The target is a DUF59 domain-containing protein.

Target sequence: MLTCNYPPEALKNKIFEEISNIRDPESGQTLREKKLIDYIHINDENVAVVFGPPNKFSLKSTCVYIGKKIKQIIIKVCPGKKIKVTIRHHKYEDEINNIISKS

Starting nanobody, numbered sequentially along the chain: EVQLVESGGGLVQAGGSLRLSCAASGRTFSIYVMGWFRQAPGKERTFVARIRWSDGSTYYADSVKGRFTISRDNAKNTVYLQMNSLKPEDTAIYYCAAFVFDPDYNGDFYWGQGTQVTVSS

The two are predicted to dock like this:
């Protein structure tokens, strides 16, 4: 069973390192390489991550996959936080965000 | 589960050519993308090229554009990487990869065992 043992700044760094290695299925490039993580915010109860699409033509399915993967990683790193993962700068961001939130 | 088997690697002089093959078997109907990555000694695995299964569209890393061509044979569930104008910096283990999606947007990458490509000067 994983527990959240990280102090706040160390937790943010750990989450960033883990999610930065996610690969875009279309290009094979990592979120780090494409600089797609806009920000991470953490408080006592919550973790929020905002990311952007790999490119302006990225499929909804690719964007949903990335968002779900970010969420899965945060759950593994620090179970027990409320997690919100949001895409910005996509034509269908509302639909994508709704799918991510329900996963 | 998808199994991937690469072939075609070897030793070649700079300026030469090689053609890699990757045959997919198992639950291949769910493949979304197939492609190639490479890993030089002591380096991370990096993207080379991919082909989207639904429409055959291709995408290449900048370092190989104009020299490498990815193609497919749908009947054989096989992808090919034609590598021309090879350079010593292309030396690496080349891995075939397939990305598989299910309807709920869950996905994963499957990897072959790799095939060595060595380009001598």
């Amino acid at each position: 069973m994983l527990t959240c043992n990280y102090p706040p700044e160390a937790l943010k760094n750990k989450i960033f390192e883990e999610i930065s290695n996610i690969r875009d299925p279309e290009s094979g490039q990592t979120l780090r390489e494409k600089k797609l993580i806009d920000y991470i915010h953490i408080n006592d109860e919550n973790v929020a991550v905002v990311f952007g699409p790999p490119n302006k033509f990225s499929l909804k399915s690719t964007c949903v996959y990335i968002g779900k993967k970010i969420k899965q990683i945060i759950i593994k790193v620090c179970p027990g936080k409320k997690i919100k993962v949001t895409i910005r700068h996509h034509k269908y961001e509302d639909e994508i965000n709704n799918i991510i939130s329900k996963s | 589960e998808v199994q991937l088997v690469e072939s075609g690697g070897g030793l070649v002089q700079a300026g030469g050519s090689l053609r890699l093959s990757c045959a997919a078997s198992g639950r291949t109907f769910s493949i979304y993308v197939m492609g190639w990555f490479r890993q030089a000694p002591g380096k991370e695995r990096t993207f080379v090229a991919r082909i989207r299964w639904s429409d055959g569209s291709t995408y290449y890393a900048d370092s190989v554009k104009g020299r490498f061509t990815i193609s497919r044979d749908n009947a054989k569930n096989t992808v090919y990487l034609q590598m021309n104008s090879l350079k010593p910096e292309d030396t690496a283990i080349y891995y075939c990869a397939a990305f598989v999606f299910d309807p709920d947007y869950n996905g994963d990458f499957y990897w072959g065992q790799g095939t060595q490509v060595t380009v001598s000067s």

Every structure and outcome here is computed, with each effect resting on a prediction of the interface and none on a measurement.

Problem: The starting nanobody has no reliably modelled position on the target, so its contacts are unknown. Does combining Tyr32→Phe in CDR1, Arg50→Tyr and Tyr59→Asp in CDR2, and Tyr105→Lys in CDR3 weaken predicted binding?

Solution: Yes, it does. The variant cannot be placed reliably either, so contacts offer no explanation. The starting sequence remains the working design.

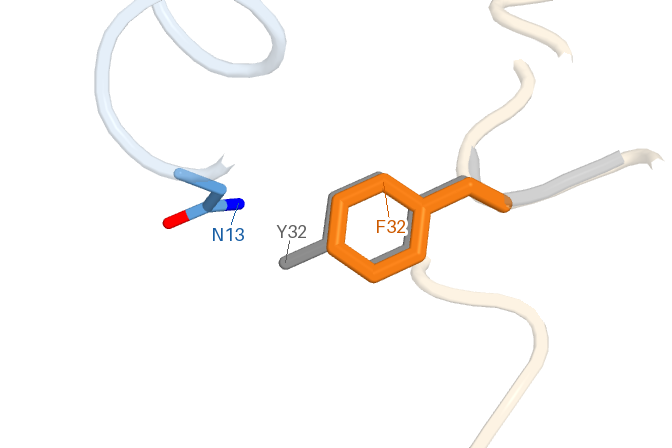
Tyr32→Phe near target Asn13, with the old binder overlaid on the new pose; close-ups show old side chains gray, new ones orange and target residues blue. The close-ups each come from a single predicted structure, whose polar contacts are dashed; the description keeps to bonds found in a majority of the models.

Problem: Do Phe101→Met and Phe109→Tyr, at two CDR3 positions with no established contacts, cost us any predicted binding?

Solution: No, they bring a large predicted gain, and both enter the working design. Met101 rests against Ser61 and Tyr65 on a target helix, and Tyr109 against Arg23 in a target loop. Flexible methionine may fit the helix better than a rigid ring, though either mutation could be responsible.

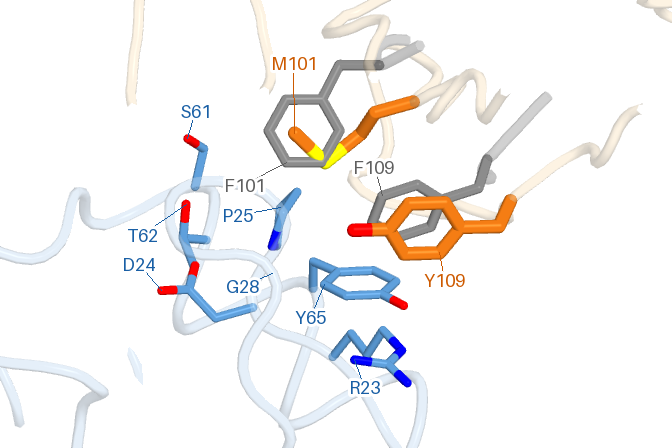
Phe101→Met and Phe109→Tyr with target Arg23, Ser61 and Tyr65.

Problem: Val33 in CDR1 only grazes target Pro25, while Met101 meets target Ser61 and Tyr65. Is Val33→Ile with Met101→Phe predicted to improve on the working design?

Solution: No, it is a long way backward. Ile33 packs against target Pro25 and Glu26, and Phe101 keeps methionine's partners. However, binder Tyr32 leaves target Pro25, and binder Asp108 loses its salt bridge to target Lys69. The added bulk may displace neighboring contacts.

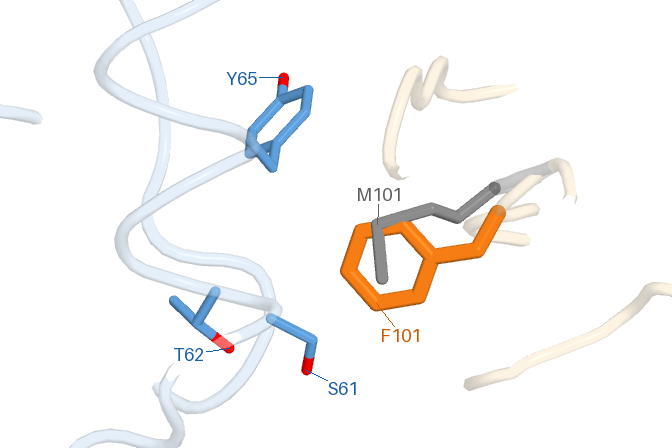
Met101→Phe with target Ser61, Thr62 and Tyr65.

Problem: Met101 lies on the target helix, and Asp104, also in CDR3, makes a backbone hydrogen bond to target Lys68. Do Met101→Phe and Asp104→Gln give a stronger predicted binder or a weaker one?

Solution: A much weaker one, with no dependable pose. Both attempts to restore Phe101 fare badly, suggesting that methionine suits this site, although each carries a second mutation.

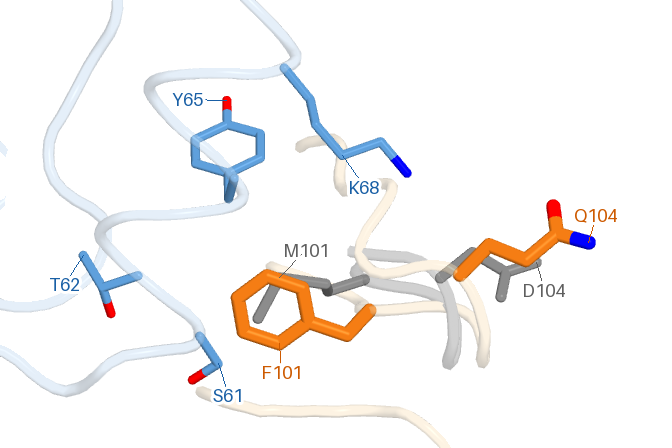
Met101→Phe and Asp104→Gln with target Ser61, Tyr65 and Lys68.

Problem: Arg50 hydrogen-bonds to the backbone of target Glu26, and Tyr109 leans on target Arg23. Does Arg50→Leu with Tyr109→Lys weaken predicted binding?

Solution: Yes, severely, and the binder's placement becomes uncertain. Leucine's side chain cannot donate a hydrogen bond, and lysine would put a positive charge beside the target's arginine. Either could hurt.

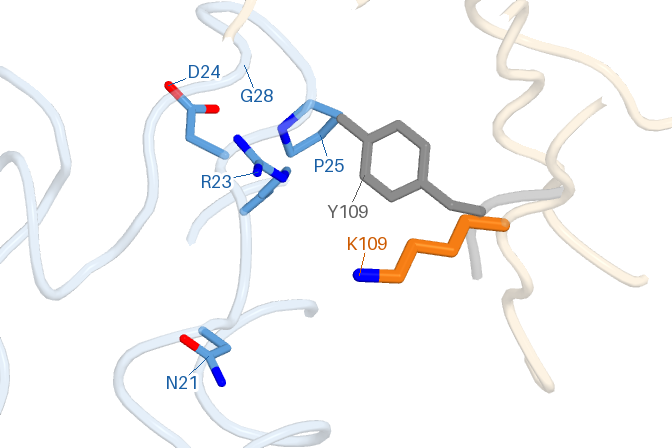
Tyr109→Lys overlaid on the earlier pose, with target Arg23 and Asp24.

Problem: On the target's loop, binder Val33 brushes Pro25, Arg50 bonds to Glu26 and Tyr59 covers Ser27; on its helix, binder Tyr105 contacts Ser61 and Val64. Do Val33→Ile, Arg50→Tyr, Tyr59→Phe and Tyr105→Phe cost any predicted binding?

Solution: Yes, a great deal, and no convincing pose remains. Larger hydrophobic surfaces may suit the polar loop poorly, but four simultaneous mutations obscure the cause.

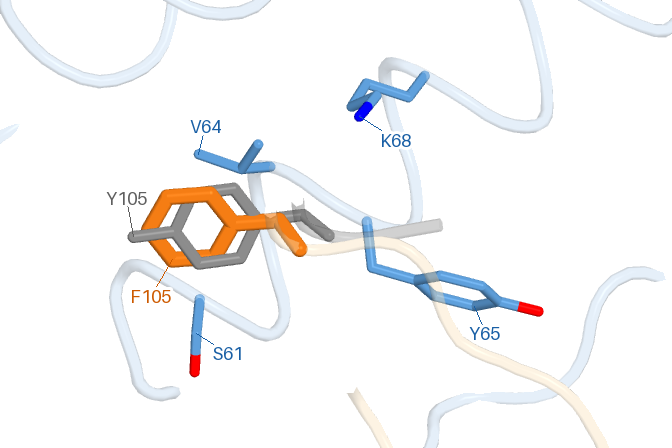
Tyr105→Phe with target Ser61, Val64, Tyr65 and Lys68.

Problem: Arg52 in CDR2 forms a salt bridge with target Glu26, and Tyr109 contacts target Arg23. Is Arg52→Asn with Tyr109→Ser a predicted improvement?

Solution: No, it is a major setback that leaves the complex ill defined. Both replacements are much shorter and may fall short of the target loop.

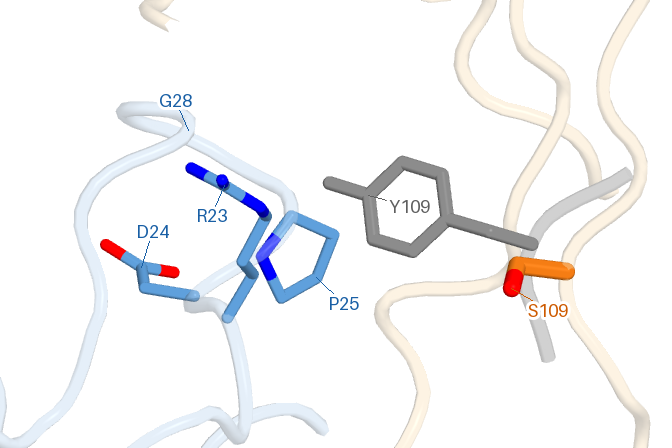
Tyr109→Ser overlaid on the earlier pose, with target Arg23 and Asp24.

Problem: Tyr32 touches target Pro25 and, like Arg50, hydrogen-bonds to target Glu26. In CDR3, Phe99 contacts target Pro25 and Tyr65, and Tyr105 contacts target Ser61 and Val64. Do Tyr32→Arg, Arg50→Lys, Phe99→Asp and Tyr105→Ile make predicted binding stronger or weaker?

Solution: Far weaker, with no trustworthy placement. Two rings around target Pro25 become charged groups, which are probably costly to bury there, though the other mutations may contribute.

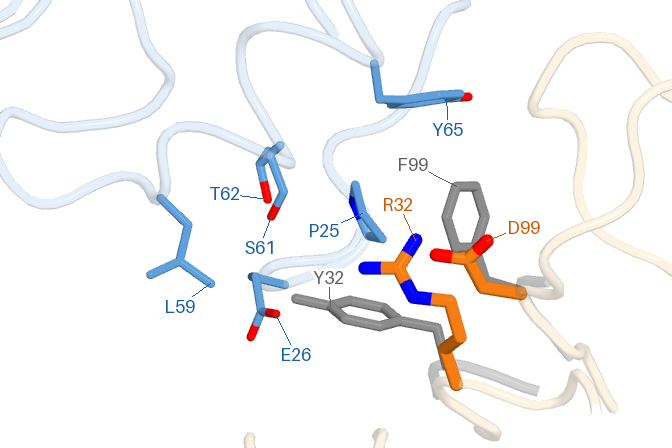
Tyr32→Arg and Phe99→Asp overlaid on the earlier pose, with target Pro25, Glu26 and Tyr65.

Problem: Tyr59 rests on target Ser27, and Tyr105 spans target Ser61 and Val64. Does Tyr59→Leu with Tyr105→Asn weaken predicted binding?

Solution: Yes, it does. Leu59 still reaches target Ser27, but Asn105 keeps only target Val64. Binder Phe37 replaces Phe47 against target Gly28, and binder Tyr109 gains a hydrogen bond to the backbone of target Asp24. Those gains may not make up for reduced coverage of the helix.

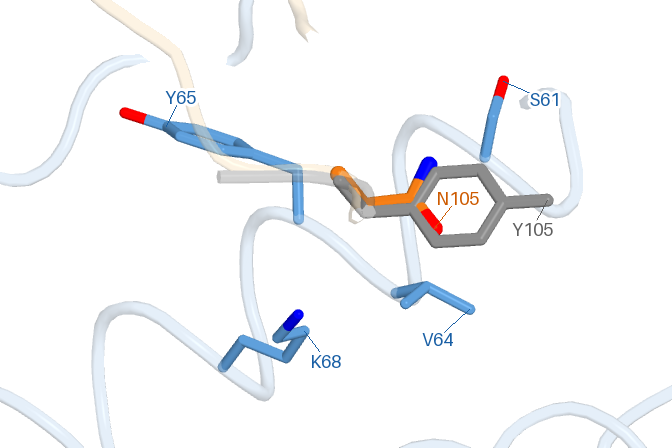
Tyr105→Asn with target Ser61 and Val64.

Problem: Tyr32 packs against target Pro25 and hydrogen-bonds to target Glu26, while Tyr105 covers target Ser61 and Val64. Do Tyr32→Phe and Tyr105→Ser cost any predicted binding?

Solution: Yes, heavily. Phe32 touches target Pro25, Glu26 and Leu59 but lacks the hydrogen-bonding hydroxyl. Ser105 meets target Val64 and Tyr65. Binder Asn106 and Asp108 lose their bonds to target Gln72 and Lys69, respectively, suggesting that CDR3 sits less securely on the helix.

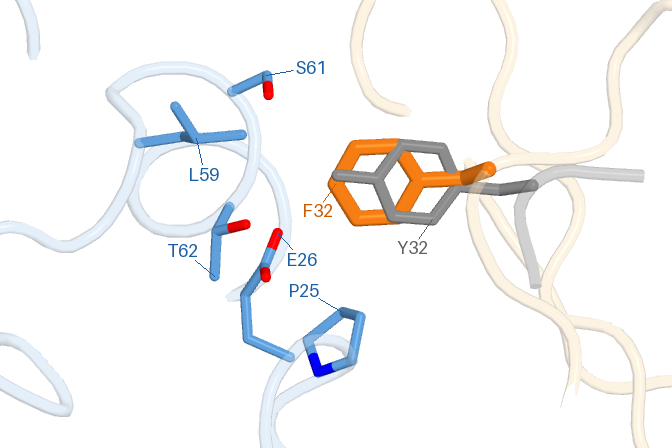
Tyr32→Phe with target Pro25, Glu26 and Leu59.

Problem: Asp104 has a backbone hydrogen bond to target Lys68, and Asp108 a salt bridge to target Lys69. Are Asp104→Asn and Asp108→Glu predicted to improve on the working design?

Solution: Yes, and both are carried forward. Asn104 preserves the backbone bond, which needs no side-chain charge, while Glu108 has no persistent partner. With a salt bridge gone, these contacts do not explain the gain.

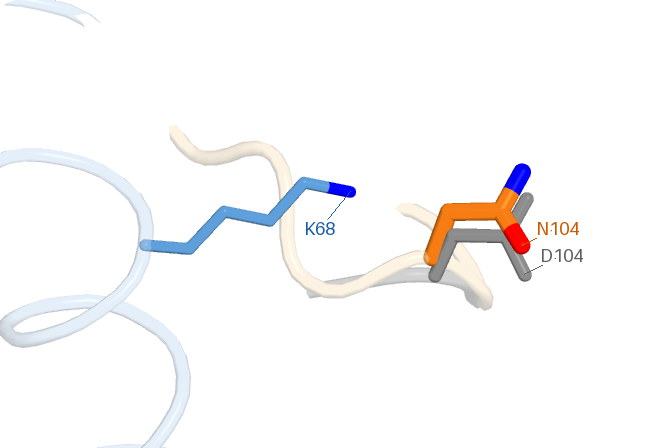
Asp104→Asn with target Lys68.

Problem: Ser30 and Ile31 in CDR1 make no lasting contact with the target. Do Ser30→Gly and Ile31→Thr give a stronger predicted binder or a weaker one?

Solution: Neither; predicted binding is about the same. The new residues also stay clear of the target, which probably explains the tolerance. The working design is unchanged.

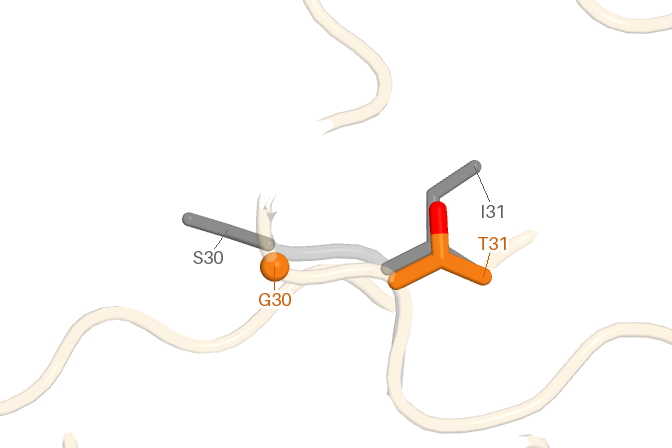
Ser30→Gly and Ile31→Thr, with no target residue close enough to draw.

Problem: Neither Ile31 nor the CDR3 residue Val100 consistently touches the target. Does Ile31→Thr with Val100→Thr weaken predicted binding?

Solution: Yes, greatly. Neither threonine engages the target, yet the binder shifts: its Tyr32 loses target Ser61 and Thr62, and its Phe37 loses target Arg23. Since Thr31 is tolerated in the previous step, suspicion falls on Thr100. Valine may support the shape of CDR3 from within.

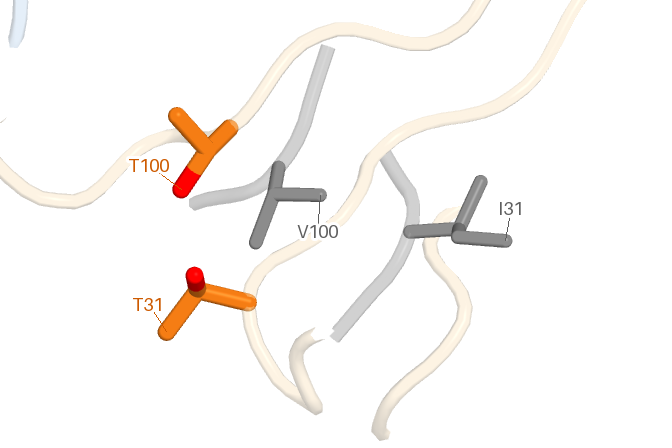
Val100→Thr and Ile31→Thr, with no target residue close enough to draw.

Problem: Arg50 and Arg52 both form salt bridges with target Glu26, and Arg52 also touches target Leu59. Tyr105 contacts target Ser61, Val64 and Ile99, and Tyr109 contacts target Arg23. Do Arg50→Trp, Arg52→Thr, Tyr105→Glu and Tyr109→Ser cost any predicted binding?

Solution: Yes, the predicted loss is large and the pose unresolved. Disturbing both loop and helix contacts, including putting a charge against hydrophobic residues, probably leaves too little to anchor the binder.

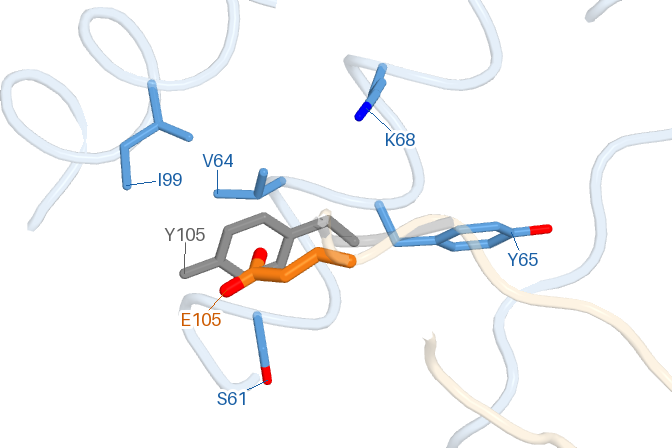
Tyr105→Glu overlaid on the earlier pose, with target Ser61, Val64 and Ile99.

Problem: Besides the two arginines' salt bridges, Arg50 bonds to the backbone of target Glu26 and Arg52 packs against target Leu59. Is Arg50→Asn with Arg52→His a predicted improvement?

Solution: No, it is roughly equal, and the arginines stay. Both salt bridges vanish, but Asn50 hydrogen-bonds to the backbone of target Pro25 and Glu26, and His52 retains target Leu59. Backbone bonding and packing may therefore matter more here than charge.

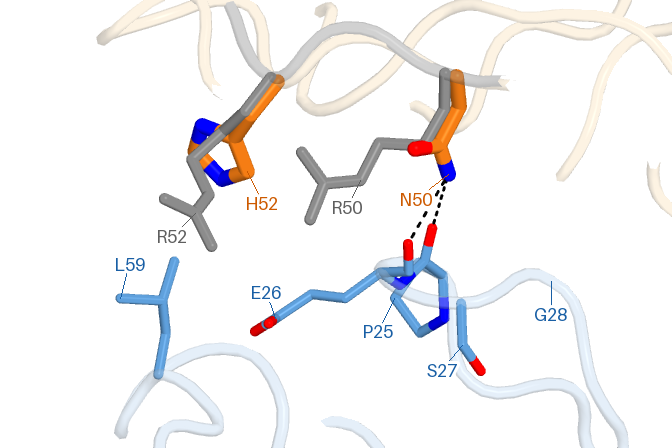
Arg50→Asn and Arg52→His with target Pro25, Glu26 and Leu59.

Problem: Phe29, Ser30 and Ile31 in CDR1 have no stable target partners, while Phe99 lies against target Pro25 and Tyr65. Do Phe29→Ser, Ser30→Gly, Ile31→Thr and Phe99→Leu make predicted binding stronger or weaker?

Solution: Stronger, and all four join the working design. The CDR1 residues remain uninvolved, and Leu99 keeps both partners. Binder Gly107 gains a backbone hydrogen bond and Glu108 a salt bridge, both to target Lys69, while Met101 releases target Ser61 and Tyr105 releases target Ile99. The smaller leucine may let CDR3 settle differently, though its effect is not isolated.

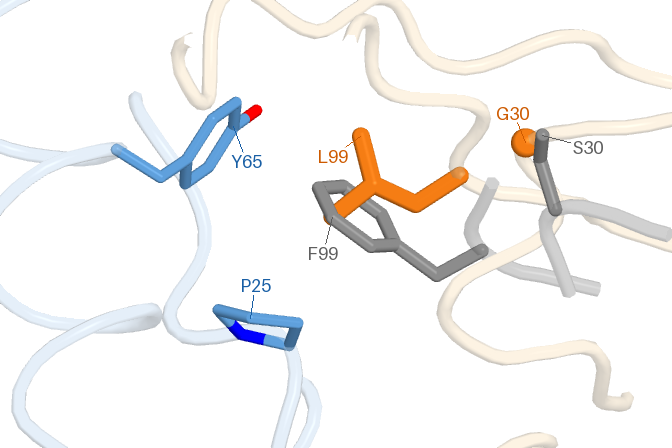
Phe99→Leu and Ser30→Gly, with target Pro25 and Tyr65.

Problem: Arg52 engages target Glu26 and Leu59, and Gly107 bonds through its backbone to target Lys69. Does Arg52→Lys with Gly107→Tyr weaken predicted binding?

Solution: Yes, sharply, leaving no credible pose. Lysine keeps the charge but lacks the flat face of arginine or histidine, and tyrosine may prevent a backbone turn that glycine allows.

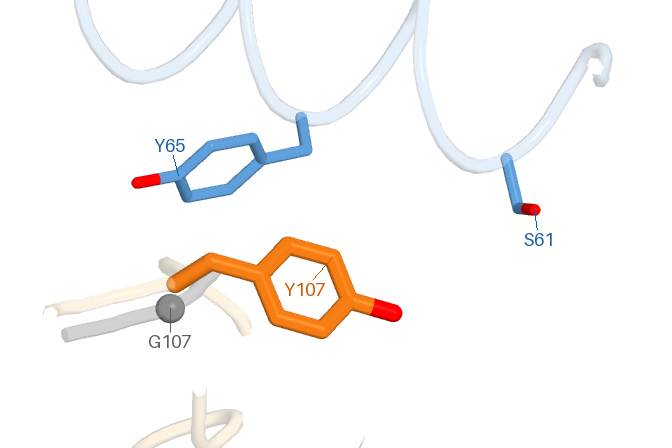
Gly107→Tyr overlaid on the earlier pose, with target Ser61 and Tyr65.

Problem: Arg52 contacts target Glu26 and Leu59, and Leu99 contacts target Pro25 and Tyr65. Do Arg52→Thr and Leu99→Tyr cost any predicted binding?

Solution: Yes, a lot, and the placement is again uncertain. Threonine may be too short to reach target Leu59. Phenylalanine fits at binder position 99 in earlier designs, so any trouble from tyrosine may come from burying its hydroxyl.

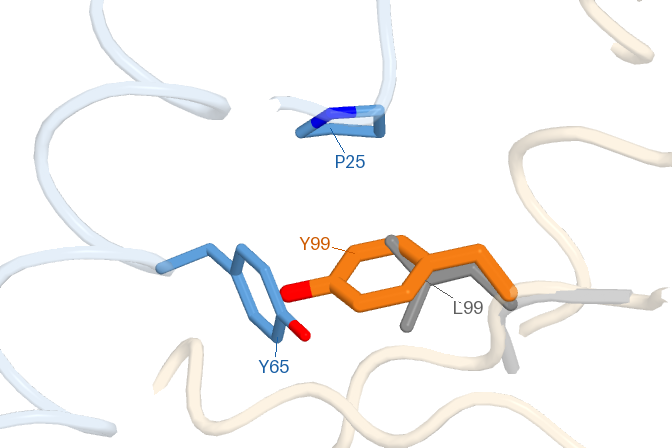
Leu99→Tyr overlaid on the earlier pose, with target Pro25 and Tyr65.

Problem: Tyr32 packs against target Pro25 and Ser61 and hydrogen-bonds to target Ser61 and Thr62. Asn104 bonds to target Lys68, and Gly107 and Glu108 to target Lys69. Are Tyr32→Asn, Asn104→Glu, Gly107→Gln and Glu108→Asp a predicted improvement?

Solution: No, they fall far behind, without a well-defined complex. Asparagine probably cannot span loop and helix as tyrosine does, and the other mutations may disturb CDR3 beside the target's lysines.

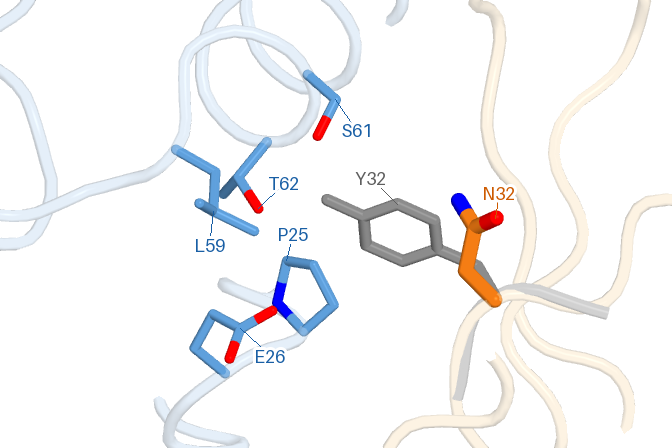
Tyr32→Asn overlaid on the earlier pose, with target Pro25, Ser61 and Thr62.

The best design overall carries Phe29→Ser, Ser30→Gly, Ile31→Thr, Phe99→Leu, Phe101→Met, Asp104→Asn, Asp108→Glu and Phe109→Tyr. It has a confidently modelled interface and is predicted to bind far better than the starting nanobody.

Final sequence: EVQLVESGGGLVQAGGSLRLSCAASGRTSGTYVMGWFRQAPGKERTFVARIRWSDGSTYYADSVKGRFTISRDNAKNTVYLQMNSLKPEDTAIYYCAALVMDPNYNGEYYWGQGTQVTVSS

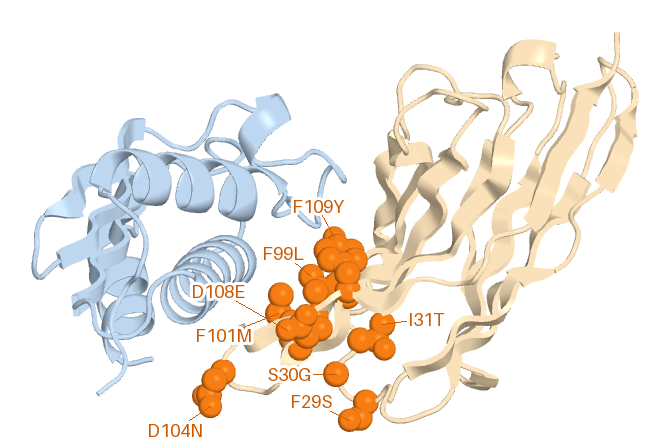
The final complex, with the target pale blue, the binder pale orange and side chains that differ from the start as orange spheres.

The predictions favor a binder that holds both the target's Arg23 to Gly28 loop and its Ser61 to Gln72 helix. Binder Tyr32 links them with a ring and a hydroxyl, and hydrophobic Leu99 sits against target Pro25 and Tyr65. Along the loop, the favored arrangement has binder Val33, Tyr59, Tyr109 and framework Phe37 and Phe47 supplying packing. Binder position 50 appears to need a well-placed hydrogen-bond donor and position 52 a side chain that reaches target Leu59; two arginines serve, as does asparagine paired with histidine.

Along the helix, the predictions favor flexible Met101, aromatic Tyr105, polar Asn106 facing target Gln72, backbone bonds from Asn104 and Gly107 to the target's lysines, and acidic Glu108 beside target Lys69. Binder positions 29 to 31 tolerate smaller residues. The predictions argue against extra bulk at binder positions 33, 101 and 107, charge at 99, replacing the tyrosines at 32, 105 and 109, and making Val100 polar, although each warning comes from mutations tested in combination.